Q: What is the target, and where does the binder sit?

A: It is a DUF4258 domain-containing protein from Methanomicrobia. The arginine-rich site spans strands, a helix and neighbouring loops. All structures and outcomes here are a model's predictions, plausible but unmeasured.

Q: Here is the target sequence: MVMIEYYKHAEDQIKERMIRKEEVEMTIKNPIEVVNGRDDRKIAHKVFDDKVLRVIYEKEDDKIIVVSAYRTNPRRYSRR

And the starting minibinder, with 69 residues and three helices: MIKYKIAYLEEILDDIAEPSTSEEAKRKSRSYLSQIEKAKGSEDGQHAVYNKLAKSVEKLLQEDLALPQ

Predicted starting complex, target first:
């Protein structure tokens, strides 16, 4: 079982962008793709309503800490 | 912490700078990334570049989202 936590800044951004924590956690648990970001962060992708949700997180032992999340254009991710 | 605000901008810009994005958006993304890299030497520099670029990066993201699929 993995614990998912959020930096305060990430929680504020997610609320401001009308992203649900449920969508973020679904993306982390069952992504269409996970890639490496800067500074050893991971980025998970999942499609919602014809947009891709990108979730940037750090993985530490048995927990994941969400750094940020935002929606982006699916054209770049529809087939990888 | 300022580093997470910078990380947010960088991940958006890296995404927009992908080869399939418009040439104008790619040029802007690369320019903004270069400015961020030049500022990474100090926390004051990172605050300054975030304050300078945050709205521009958000605008670029919203314009990209508005493109038809």
């Amino acid at each position: 079982m993995v614990m998912i936590e959020y930096y305060k800044h990430a929680e504020d951004q997610i609320k401001e962008r009308m992203i649900r924590k449920e969508e973020v956690e679904m993306t982390i648990k069952n992504p269409i793709e996970v890639v490496n970001g800067r500074d050893d962060r991971k980025i998970a992708h999942k499609v919602f309503d014809d947009k891709v949700l990108r979730v940037i997180y750090e993985k530490e032992d048995d927990k994941i800490i969400v750094v940020s999340a935002y929606r982006t254009n699916p054209r770049r991710y529809s087939r990888r | 912490m300022i580093k997470y605000k910078i990380a947010y901008l960088e991940e958006i810009l890296d995404d927009i700078a992908e080869p399939s994005t418009s040439e104008e958006a790619k040029r802007k993304s690369r320019s903004y990334l270069s400015q961020i890299e030049k500022a990474k030497g100090s926390e004051d520099g990172q605050h300054a570049v975030y304050n300078k670029l945050a709205k521009s990066v958000e605008k670029l993201l919203q314009e990209d989202l508005a493109l038809p699929q």

Does the E18→V swap make it a weaker binder?

A: Not weaker, just equivalent in the prediction. In binder helix 1, glutamate and valine both rest against target R76, so the charge seems to add little. The parent sequence, meaning the best design so far, stays unchanged.

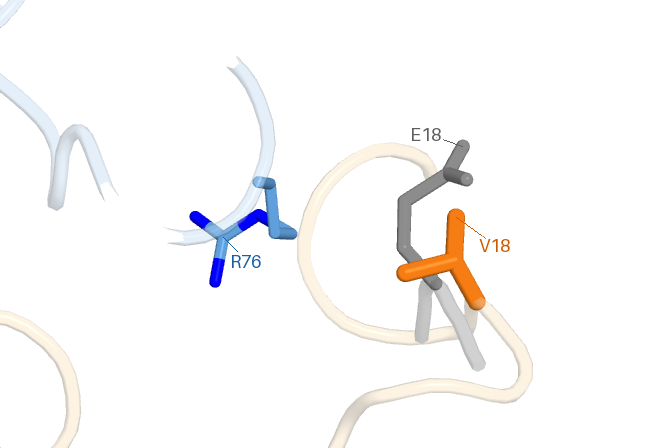
E18→V beside target R76, with the old side chain gray, the new one orange and target residues blue. Dashes in these pictures mark polar contacts in a single prediction; the text follows the consensus of the predictions, so the two can differ.

Q: Is binding enhanced by P19→H?

A: Yes, predicted binding is greatly enhanced. The helix 1 proline has no lasting contact, whereas histidine lies against target R75 and Y77, probably anchoring that loop. Binder D15 switches a salt bridge from target R76 to R75, and binder E18 leaves R76. This mutant becomes the parent sequence.

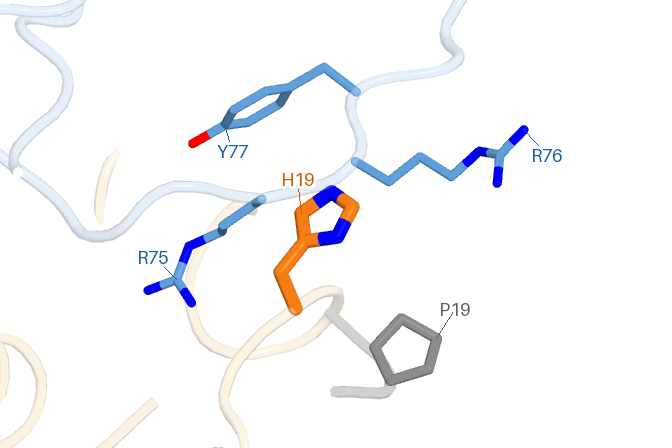
P19→H near target R75, R76 and Y77, with the old binder laid onto the new pose.

Q: Does the E11→D mutant bind more tightly than the parent sequence?

A: No, modelled binding is weaker. Aspartate keeps the salt bridge from helix 1 to target R54 but loses the hydrogen bond to the target's R38 backbone. Being one carbon shorter, it probably cannot reach both.

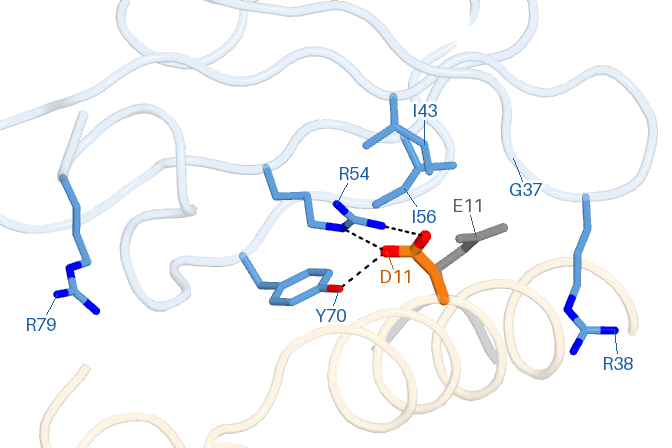
E11→D among target R38, R54, I56 and Y70.

Q: Where does H19→Y stand relative to the parent sequence?

A: Behind it, by prediction. Tyrosine still touches target R75 but no longer Y77, and binder D64 loses its salt bridge to R75. The smaller histidine ring may fit this loop better.

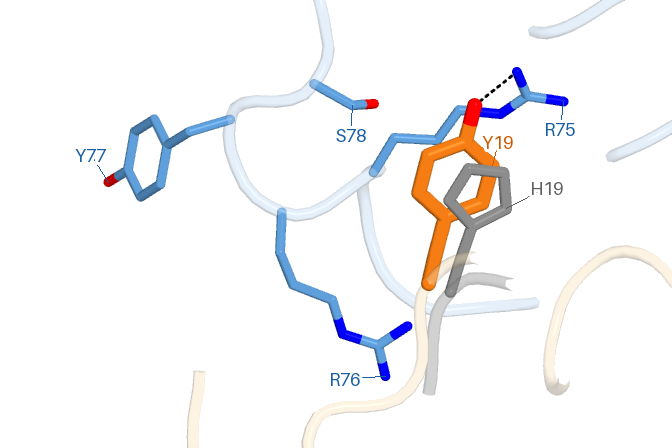
H19→Y beside target R75, R76 and Y77.

Q: Does L61→Y make the binder weaker?

A: Yes, much weaker in the model. Leucine in helix 3 sits against target Y70. Tyrosine keeps that contact, reaches target R17 and hydrogen-bonds to the target's R71 backbone. However, binder D15 and H19 trade target R75 for R76, and binder D64 loses its backbone hydrogen bond to target N73. The extra bulk may shift the binder.

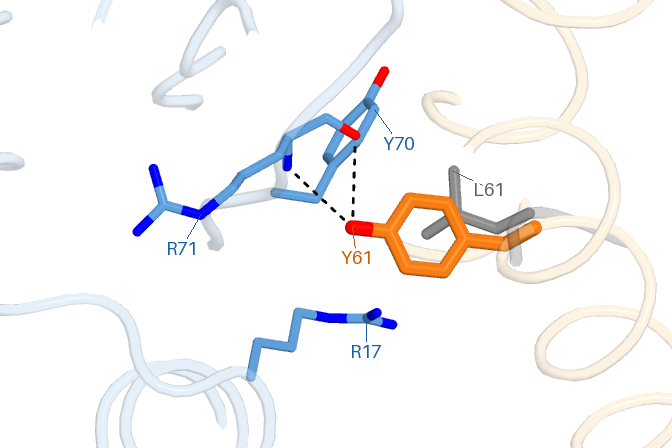
L61→Y among target R17, Y70 and R71.

Q: Is binding enhanced by E58→W?

A: No, it is predicted to be greatly diminished. The binder's helix 3 glutamate forms a salt bridge with target R17, while tryptophan only leans on it. Binder D64 also loses its pairing with target R75. A large ring seems a poor substitute for the charge.

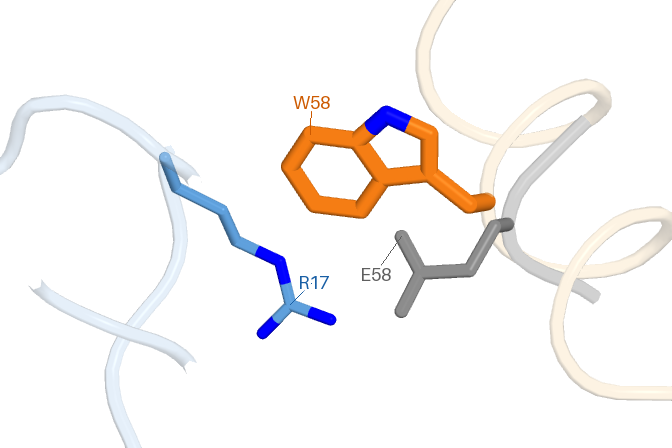
Binder E58→W beside target R17.

Q: Does the Y4→I mutant bind more tightly?

A: No, computed binding is essentially unchanged, so tyrosine stays. Early in helix 1, isoleucine still touches target Y7 but gives up the hydrogen bond to it and the contact with target V67. Binder Y8 gains a contact with target H9 and a hydrogen bond to target Q13, which may compensate.

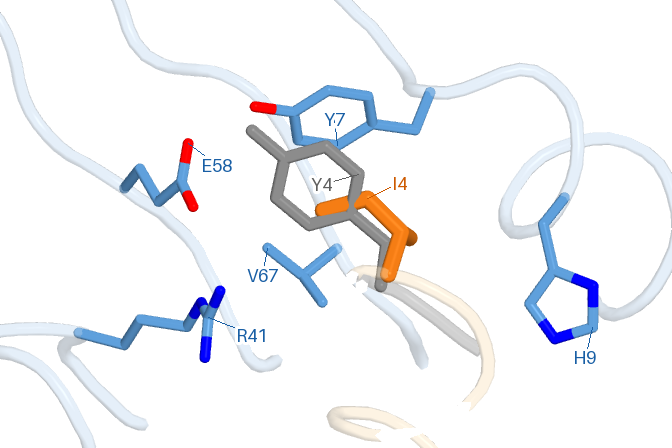
Y4→I near target Y7, H9, R41 and V67.

Q: Where does K5→L stand against the parent sequence?

A: Behind it in predicted binding. Either helix 1 side chain rests on target H9, and binder D15 slips off target Y77. These contacts do not clearly explain the drop.

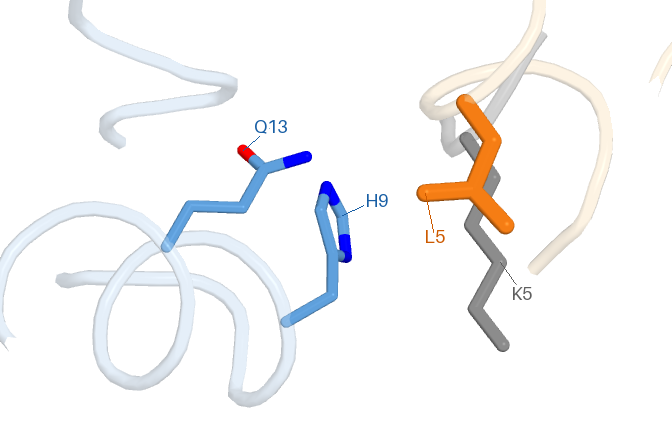
K5→L beside target H9 and Q13.

Q: Can you tell me whether E10→M weakens binding?

A: Yes, it is expected to. Methionine preserves the packing between helix 1 and target R38 but cannot replace glutamate's salt bridge, the likely cost. Salt bridges from binder E11 to target R54 and binder D15 to target R75 also disappear.

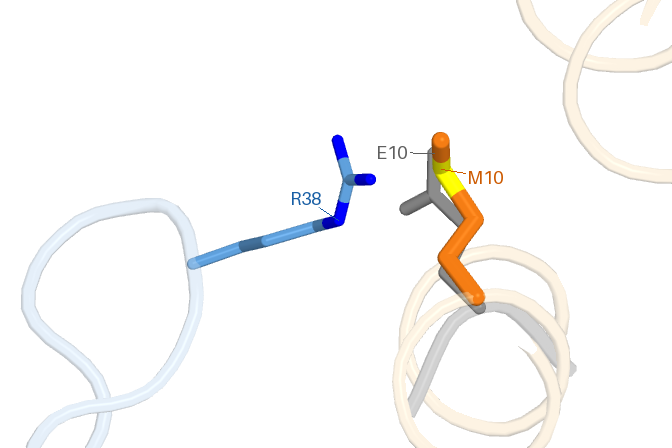
E10→M beside target R38.

Q: Does A7→W enhance binding?

A: No, predicted binding falls sharply. The helix 1 alanine only grazes target R41 and V67. With tryptophan, the binder cannot be placed reliably, so its contacts are unknown. There may be no room for the ring.

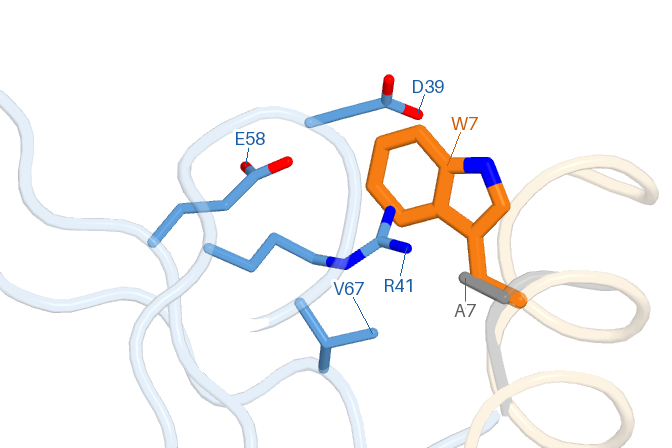
A7→W near target D39, R41, E58 and V67.

Q: Does the E18→W mutant bind more tightly than the parent sequence?

A: No, it is modelled as weaker. Neither residue holds a contact with the target, so the effect may be indirect: binder E11, D15 and H19 lose interactions with target R54, R75 and Y77, respectively.

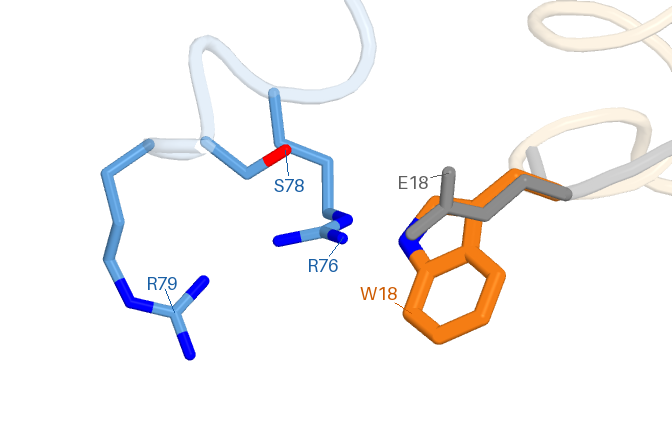
E18→W near target R76, S78 and R79.

Q: And where does E18→Y stand?

A: Behind the parent sequence, the model suggests. Tyrosine also finds no stable partner. Binder E11 loses its salt bridge to target R54, and binder D15 and L65 lose hydrogen bonds to target T72 and K51, respectively. Why the swap disturbs them is unclear.

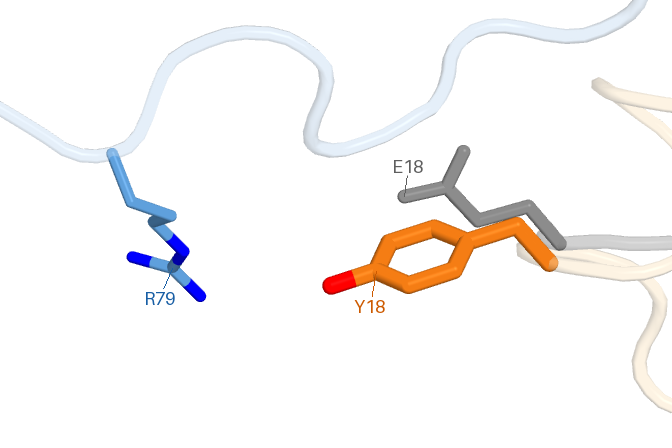
E18→Y near target R79.

Q: Does D14→Y make for a weaker binder?

A: Yes, a far weaker one by prediction. The helix 1 aspartate forms a salt bridge with target R38, and the mutant has no trustworthy pose. Lost charge, added bulk or both could be responsible.

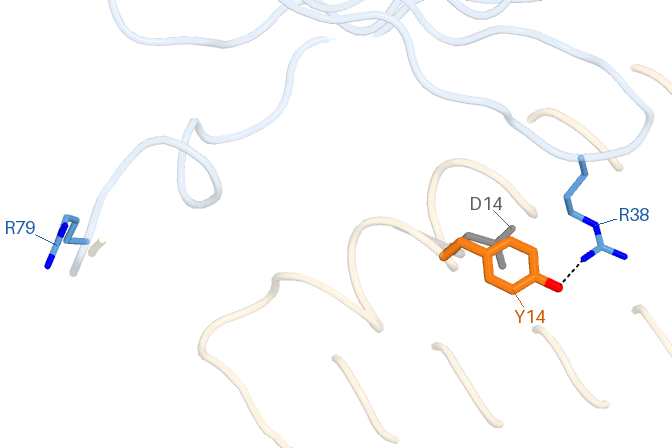
D14→Y near target R38 and R79.

Q: Is binding enhanced by K40→R?

A: No, computed binding is diminished. In helix 2, both residues put a positive charge near the positive target R38. No contact changes, so the cause is unresolved.

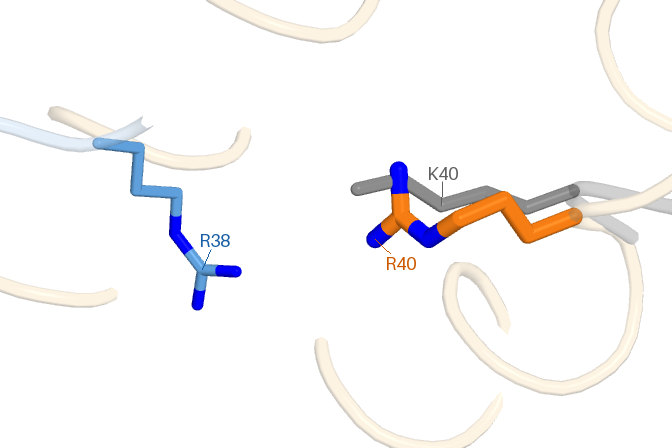
K40→R beside target R38.

Q: Does the Y8→D mutant bind more tightly than the parent sequence?

A: Yes, much more tightly in the prediction. The helix 1 tyrosine lies against target Q13, R17 and S68 and hydrogen-bonds to R17. Aspartate instead makes a salt bridge with R17 and hydrogen bonds to target H9 and S68, suggesting that a small acid suits this polar patch. Binder Y50 now reaches H9 and binder L65 meets target R71, although binder E11 loses its salt bridge to target R54. This mutant becomes the parent sequence.

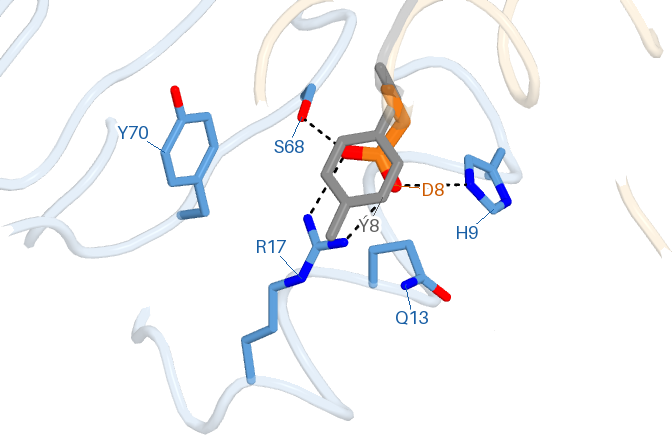
Y8→D among target H9, Q13, R17 and S68.

Q: Where does Y50→S stand relative to that parent sequence?

A: Level with it in the model, so tyrosine stays. Serine gives up the contact from helix 3 to target H9, and binder D8 loses its hydrogen bond to H9, while binder D15 gains packing against target Y70. Neither lost interaction appears essential.

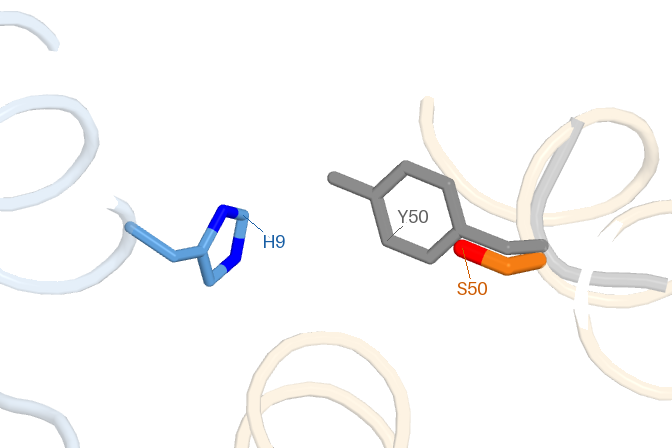
Y50→S beside target H9.

Q: Which design is best overall?

A: The one carrying P19→H + Y8→D, predicted to bind far better than the start, with a confidently modelled interface. Its sequence is: MIKYKIADLEEILDDIAEHSTSEEAKRKSRSYLSQIEKAKGSEDGQHAVYNKLAKSVEKLLQEDLALPQ

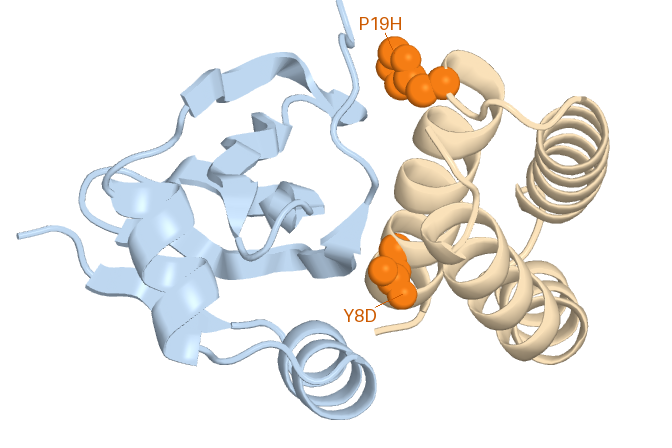
The whole final complex, with the target pale blue, the binder pale orange and the side chains from P19→H + Y8→D as orange spheres.

Q: What does this target want from a binder?

A: The predictions favor well-placed acids facing its arginines: binder D8 and E58 at target R17; binder E10, D14 and E37 at target R38; binder D15 at target R54 and R75; and binder D64 at R75. Of these, D15, E37 and D64 are never swapped, so their importance is inferred from contacts alone.

They also favor histidine at binder position 19 against target R75 and Y77, glutamate's length at 11 to reach the target's R38 backbone, and leucine at 61 against target Y70. Lysine fares better than leucine at binder position 5 and better than arginine at 40, while position 4 tolerates isoleucine and 50 tolerates serine.

They disfavor replacing the acids at binder positions 10, 14 and 58 with larger neutral residues, and introducing bulky aromatics at 7, 18, 19 or 61. Matching charge and size to each spot appears to matter more than adding surface.